# A nanobody against a Chryseobacterium helix-turn-helix protein

The starting design is a 118-residue nanobody that, as modelled, cups a short loop and its flanking helices in the target, a helix-turn-helix type 11 domain-containing protein from Chryseobacterium. All structures and outcomes here are computed predictions, with no experiment behind them.

Target sequence: MQDFIDSTDQKKTRKIILLKQLLTFLKMKRSKELVEKRKDFVNDYVKRNQDKQMKVIVTELTEMLFLSERTIYNIIQE

Starting nanobody: QVQLQESGGGLVQAGGSLRLSCAASGYIPGIFGTGWYRQAPGKEREFVAAIVGEDDTDYADSVKGRFTISRDNAKNTVYLQMNSLKPEDTAVYYCAANKNLPSRTLYWGQGTQVTVSS

Predicted starting complex, target first:
């Protein structure tokens, strides 16, 4: 009885650990993809709006992306 | 149709603290991000802080380390905890939300006044 109960708990614990590891990996991969999509959007927006002053472009990007001006400028300089 | 109500503004002495709330109501499928902006008299509206998705936050340099944005999804409310307040933080604070990023359309609240006396 003790071994059966312990073995069942070990299987549940192992599944939980594997699920958490998978979710962490998927979260990390999605975060990297989001960062890349963000960079692409910013650079494309700058390219398409070259008739505006850079300060105006950056302000608009903070509203479109909910990012600080510092973060927007950092993306542009990459 | 999303409606935002800010609250928690007021008069506070320098060094003090306030917590602003931005409560969302109405039909809100897919609200993904909430941000705080502020506008002082004679100045342009400026970014303060935002939270996007689960826990992706960003802050203006002028408030980093003093302000903390957080979310309570059960209440559809976003908070801005403002500590170590300075007179230059005096402004009308607006919350804004969107359904998707990137967005060309924001839903804005009406604003709440924060006044920091020296």
């Amino acid at each position: 009885m003790q071994d059966f109960i312990d073995s069942t708990d070990q299987k549940k614990t192992r599944k939980i650990i594997l699920l958490k590891q998978l979710l962490t990996f998927l979260k990390m991969k999605r975060s990297k993809e989001l960062v890349e999509k963000r960079k692409d959007f910013v650079n494309d927006y700058v390219k398409r709006n070259q008739d505006k002053q850079m300060k105006v472009i950056v302000t608009e990007l903070t509203e479109m992306l909910f990012l600080s001006e510092r973060t927007i400028y950092n993306i542009i300089q990459e | 149709q999303v409606q935002l109500q800010e609250s928690g503004g007021g008069l506070v002495q320098a060094g003090g603290s306030l917590r602003l709330s931005c409560a969302a109501s109405g039909y809100i499928p897919g609200i993904f991000g909430t941000g705080w902006y502020r506008q002082a008299p004679g100045k342009e509206r400026e970014f303060v802080a935002a939270i996007v998705g689960e826990d992706d936050t960003d802050y203006a340099d002028s408030v980093k380390g003093r302000f903390t944005i957080s979310r309570d999804n059960a209440k559809n409310t976003v908070y801005l905890q403002m500590n170590s307040l300075k007179p230059e933080d005096t402004a009308v604070y607006y919350c804004a939300a969107n359904k998707n990023l990137p967005s060309r359309t924001l839903y804005w609240g009406q604003g709440t006044q924060v006044t920091v006396s020296s």

Numbering runs sequentially along each chain, without an antibody scheme. The target's loop residue F66 sits among the binder's Y37, F47, A50, V52, A96, N98 and L106. On one side, CDR3 lies against the target's F41, M64 and L65. On the other, D58 of CDR2 hydrogen-bonds to the target's S68 and T71. Framework residues R45 and D61 form salt bridges with the target's E63 and R70, respectively.

Each mutation is in the nanobody, and each variant is compared with the working design, the best one up to that point.

## Position 58 and the CDR3 tip

What happens with D58E, which lengthens an acidic side chain in CDR2? Predicted binding is essentially unchanged, and the working design keeps D58. Like aspartate, glutamate rests against the target's L67 and S68 and hydrogen-bonds to T71 and to both the backbone and side chain of S68. The site apparently accommodates a carboxylate at either length.

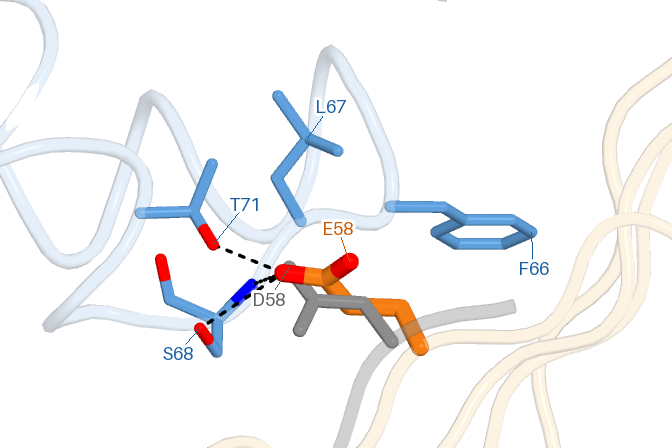
D58E near the target's F66, L67, S68 and T71, with the old side chain gray, the new one orange and target residues blue. The close-ups each come from a single predicted structure, whose polar contacts are dashed; some don't hold up in repeat predictions, and the text doesn't count them.

How does CDR3 take P102N/S103N/R104P? The combination is predicted to be severely damaging, and it is dropped. Originally, P102 leans on the target's F41, while S103 forms a backbone-to-backbone hydrogen bond with M64 and R104 lies against that same methionine. The variant has no reliable placement on the target. Moving a rigid proline two positions along may reshape the loop.

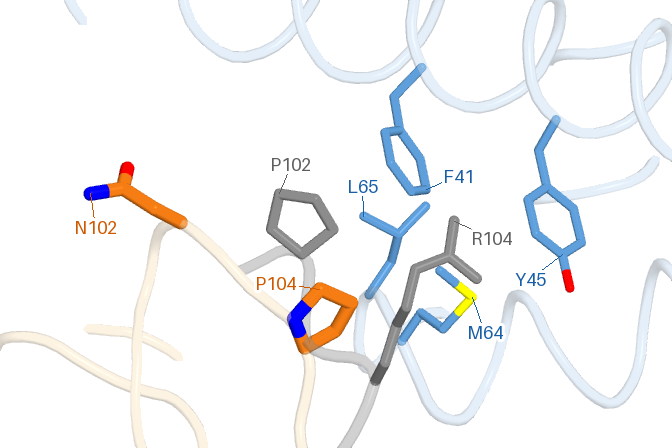
P102N and R104P, overlaid on the earlier pose, near the target's F41, Y45, M64 and L65.

What about N98D/P102N/R104N, also in CDR3? Predicted binding is sharply reduced, so the working design stands. These positions meet the target's F66, F41 and M64 in turn, and no convincing complex emerges once they change. A charge beside F66 and short polar groups on hydrophobic surfaces are plausible liabilities, but their effects cannot be separated.

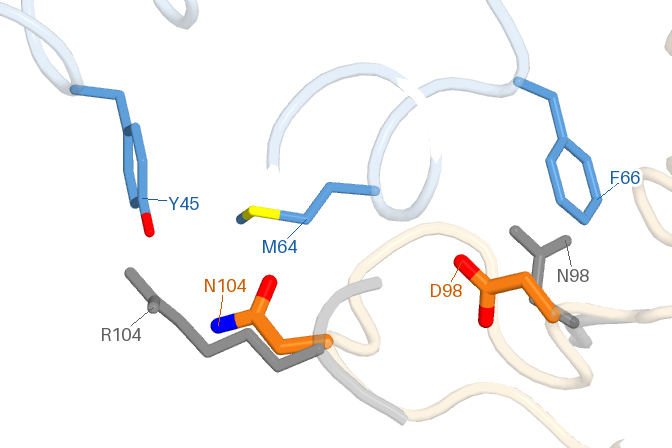
R104N and N98D, overlaid on the earlier pose, near the target's Y45, M64 and F66.

Is there room for larger side chains in CDR1 and CDR3, as in G33K/T34Y/P102Y? This set is computed to be highly unfavorable and is discarded. G33 and T34 only graze the target's F66, and P102 covers F41. With the new arrangement unresolved, crowding is only a guess.

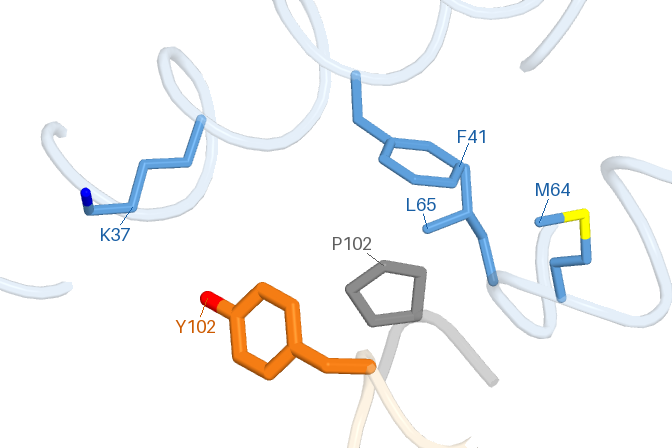
P102Y, overlaid on the earlier pose, near the target's K37, F41, M64 and L65.

## CDR2 and the target's loop

What does A50E do by itself in CDR2? It is predicted to be very harmful, and alanine stays. The methyl group of A50 sits directly against the target's F66, whereas the glutamate variant finds no dependable pose. A longer, charged side chain probably crowds the ring and pays a price for being shielded from water.

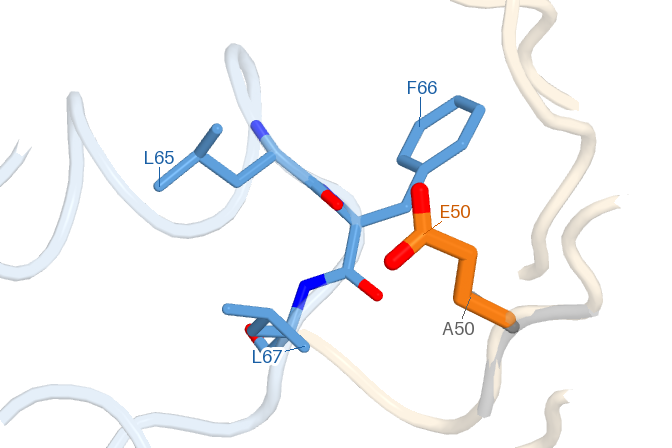
A50E, overlaid on the earlier pose, near the target's L65, F66 and L67.

How does D55E/D58G/L101F fare across CDR2 and CDR3? Predicted binding is greatly reduced, and none of the three is kept. D55 merely brushes the target's K27, but D58 bonds to S68 and T71, and L101 rests on L65. The variant cannot be placed with confidence. Glycine has no side chain to make those bonds, which is one possible cause.

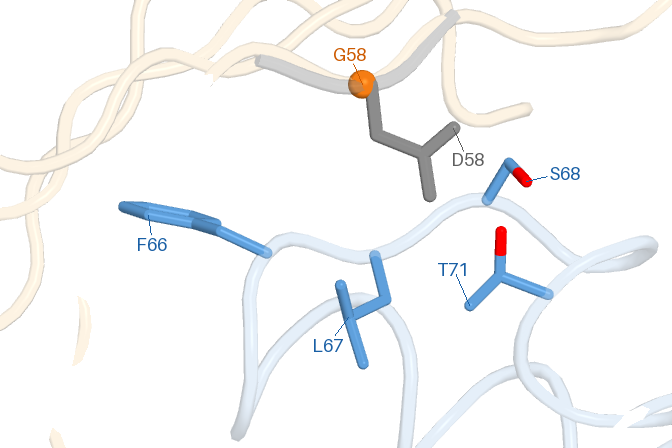
D58G, overlaid on the earlier pose, near the target's F66, L67, S68 and T71.

What follows from D58L/N98M/R104K, which replaces two polar side chains with hydrophobic ones? The variant is predicted to be strongly damaging and is set aside. Leucine cannot reproduce aspartate's hydrogen bonds to the target's S68 and T71. However, the positions facing F66 and M64 change too, and there is no trustworthy pose to show which matters.

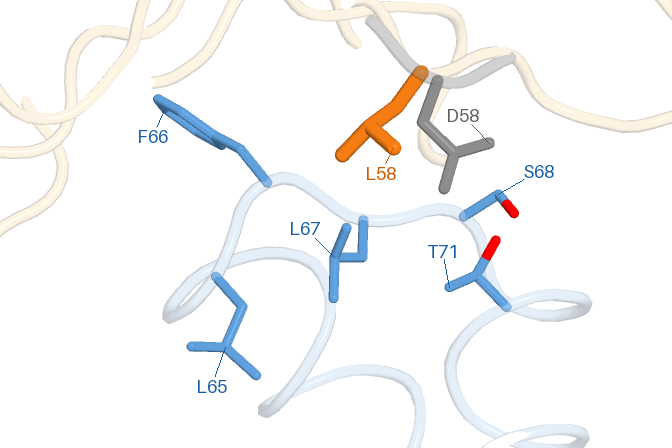
D58L, overlaid on the earlier pose, near the target's L65, F66, L67, S68 and T71.

## Along CDR3

What is the effect of T34G/L101D/R104W, in CDR1 and CDR3? It is computed to be very unfavorable, leaving the working design as it is. T34 lies at the fringe of the target's F66, L101 on L65 and R104 on M64. The variant's position is uncertain, though trading a leucine-to-leucine contact for a charge seems a poor chemical match.

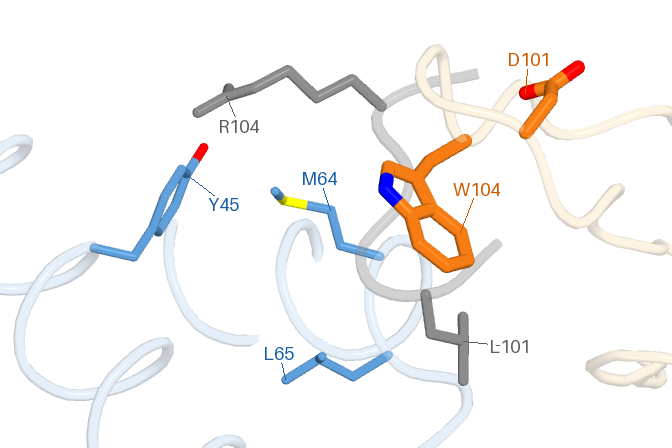
R104W and L101D, overlaid on the earlier pose, near the target's Y45, M64 and L65.

And P102R alone? Predicted binding is reduced, though less drastically than with the preceding combinations, and proline is retained. Its ring lies on the target's F41, while arginine yields no settled pose. Proline may supply both a compact nonpolar surface and a backbone constraint, which would also fit the results for variants carrying asparagine or tyrosine here.

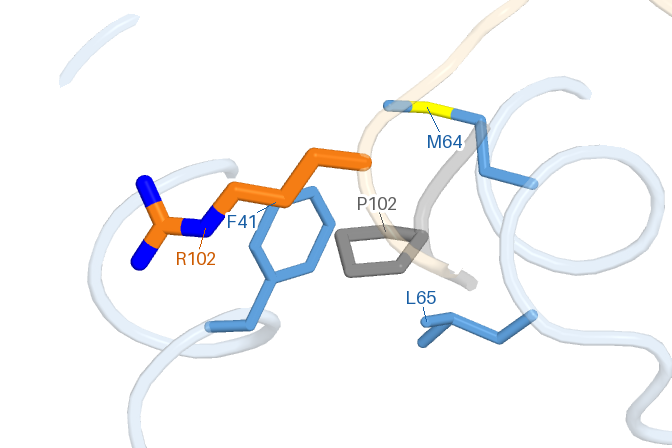
P102R near the target's F41, M64 and L65.

What does N100D, an amide turned into an acid, do in CDR3? It is predicted to be helpful and joins the working design. Neither side chain has a persistent contact with the target. Elsewhere, the binder's F32 now meets the target's L34, Y37 packs against T62 and W108 against E63, while R104 leaves M64. The effect may be indirect, through loop shape or overall charge; the contacts do not settle it.

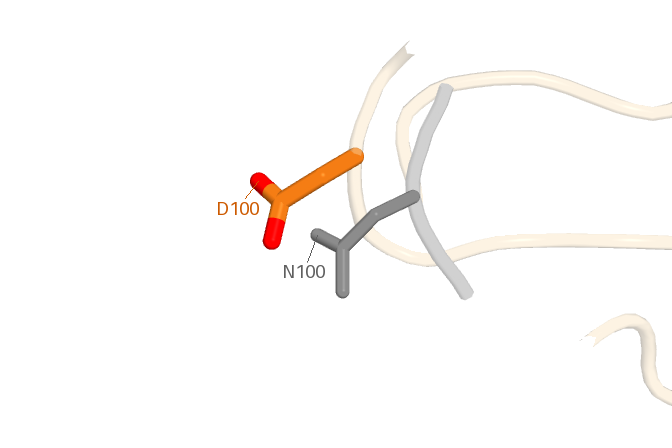
N100D, with no target residue near enough to be drawn.

## The CDRs around F66 and S68

With D100 in place, how does F32L/D58T/S103L behave, one mutation in each CDR? It is predicted to be very harmful and is not carried forward. F32 lies on the target's L34, D58 bonds to S68 and T71, and S103 now only skims M64. No credible pose results. Threonine can hydrogen-bond, but may be a poor substitute for a carboxylate.

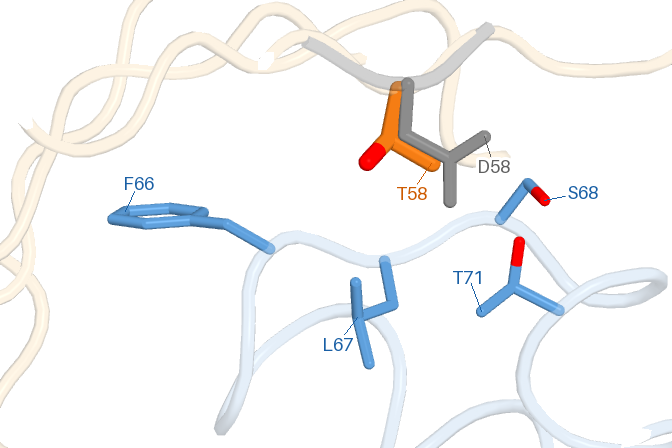
D58T, overlaid on the earlier pose, near the target's F66, L67, S68 and T71.

What of D58Y/L101I/S103M, in CDR2 and CDR3? Predicted binding is again much reduced, and the working design holds. A large ring replaces the acid facing the target's S68 and T71, and the side chains beside L65 and M64 change shape. Without a well-defined complex, the blame cannot be assigned.

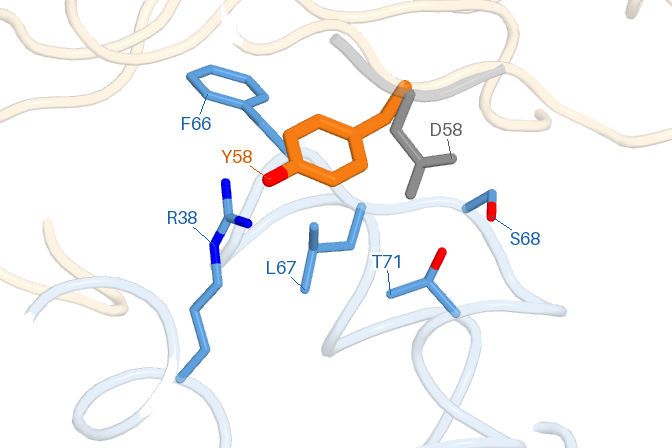
D58Y, overlaid on the earlier pose, near the target's R38, F66, L67, S68 and T71.

How do the bulkier residues of D55Y/A97Q/N98F work out in the same two loops? They are computed to be strongly unfavorable together and are rejected. D55 has no lasting target contact at this stage, A97 just reaches the target's F66, and N98 presses against it. The variant's binding mode is unresolved, but the two CDR3 changes may overfill the space around that ring.

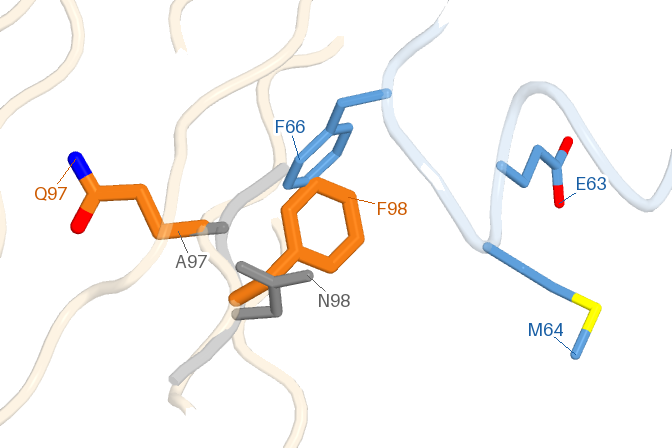
N98F and A97Q, overlaid on the earlier pose, near the target's E63, M64 and F66.

What comes of F32L/G33N/L106A, in CDR1 and CDR3? The combination is predicted to be advantageous, and all three enter the working design. N33 packs against the target's F66, which glycine hardly reached. A106 gives up leucine's contact with E63 and only grazes F66, while L32 loses the contact with the target's L34. The binder's V52 also leaves F66, and D58 leaves L67 but keeps its hydrogen bonds.

Adding bulk at one point around F66 and removing it at another may seat the ring better, though no single mutation can be credited. F32L also appeared in an unfavorable variant, so its companions evidently matter.

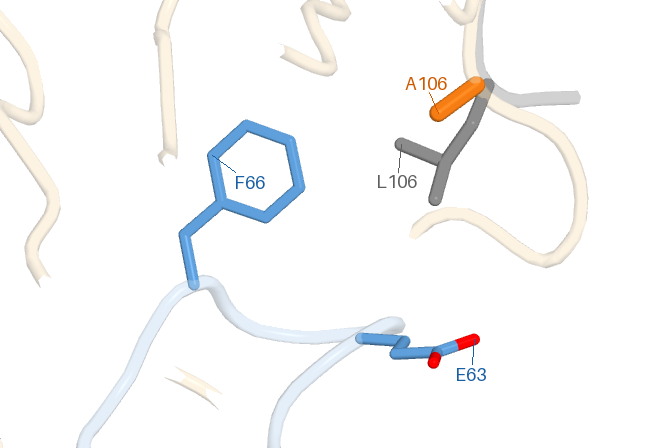
L106A near the target's E63 and F66.

What happens when G35N/D58Q/P102R is added across the three CDRs? It is predicted to be severely damaging and is left out. G35 borders the target's F66, D58 bonds to S68 and T71, and P102 now covers both F41 and L65. The variant has no reliable pose. Because P102R was unfavorable alone in an earlier background, the loss cannot simply be pinned on neutralizing D58.

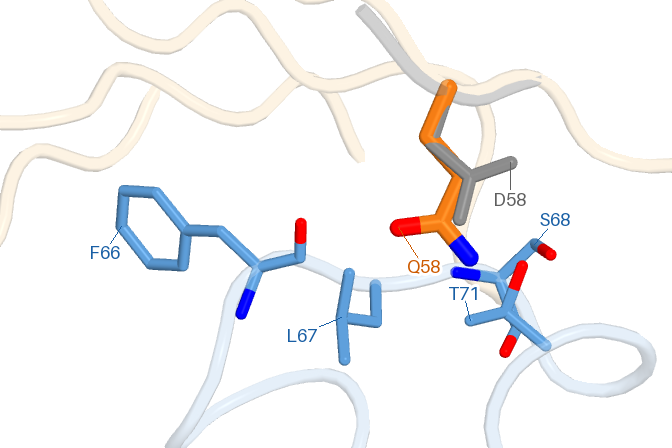
D58Q, overlaid on the earlier pose, near the target's F66, L67, S68 and T71.

Does D56E, a longer acid in CDR2, make a difference? It is predicted to be harmless but of no clear benefit, so D56 remains. Aspartate has no steady target contact, whereas glutamate reaches the target's R38 and forms a salt bridge. At the interface's edge, competition from water may offset what such a pair gains.

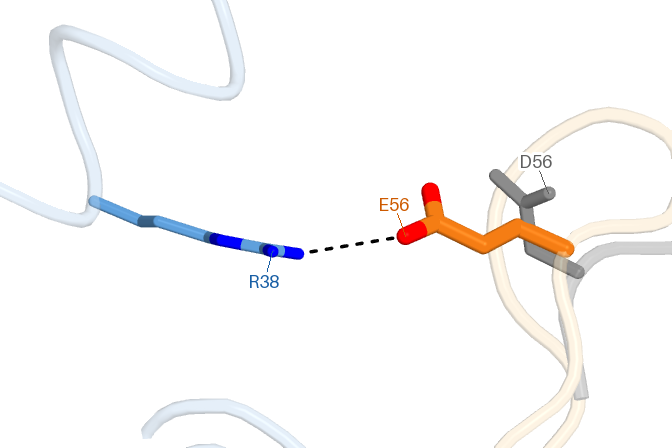
D56E near the target's R38.

## What the target asks of a binder

The best design overall carries F32L/G33N/N100D/L106A. Its predicted binding is greatly improved over the start, although the modelled interface is only moderately certain.

Final nanobody: QVQLQESGGGLVQAGGSLRLSCAASGYIPGILNTGWYRQAPGKEREFVAAIVGEDDTDYADSVKGRFTISRDNAKNTVYLQMNSLKPEDTAVYYCAANKDLPSRTAYWGQGTQVTVSS

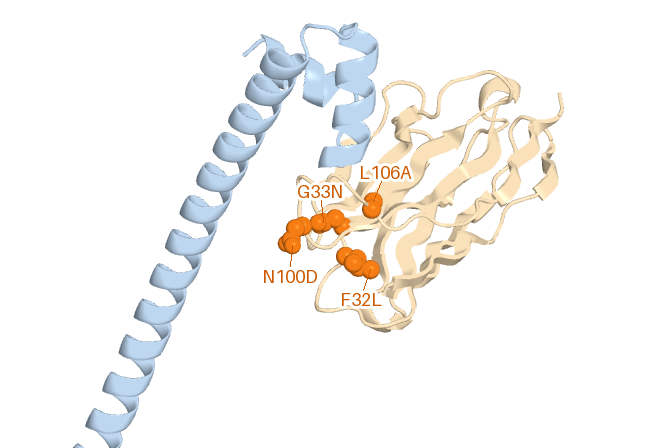
The whole final complex, with the target pale blue, the binder pale orange and side chains that differ from the start as orange spheres.

The predictions favor a snug, uncharged pocket for the target's F66, built from the binder's aromatic Y37 and F47, small A50 and A96, and polar N33 and N98. They favor proline at binder position 102, against the target's F41 and L65. Beside it, the best design keeps hydrophobic L101 on L65 and the backbone bond from S103 to M64.

At binder position 58, either aspartate or glutamate serves the target's S68 and T71. Every other replacement there belongs to a poor variant, though always alongside other mutations. The binder's R45 and D61 retain their salt bridges to E63 and R70, but neither was varied, nor were Y37, F47 and A96. Aspartate is preferred to asparagine at position 100, despite making no steady contact.

The clearest things to avoid are glutamate at position 50 and arginine at 102. The predictions also discourage changing several contacting CDR3 residues at once, and they give no clear reward for an extra salt bridge to the target's R38.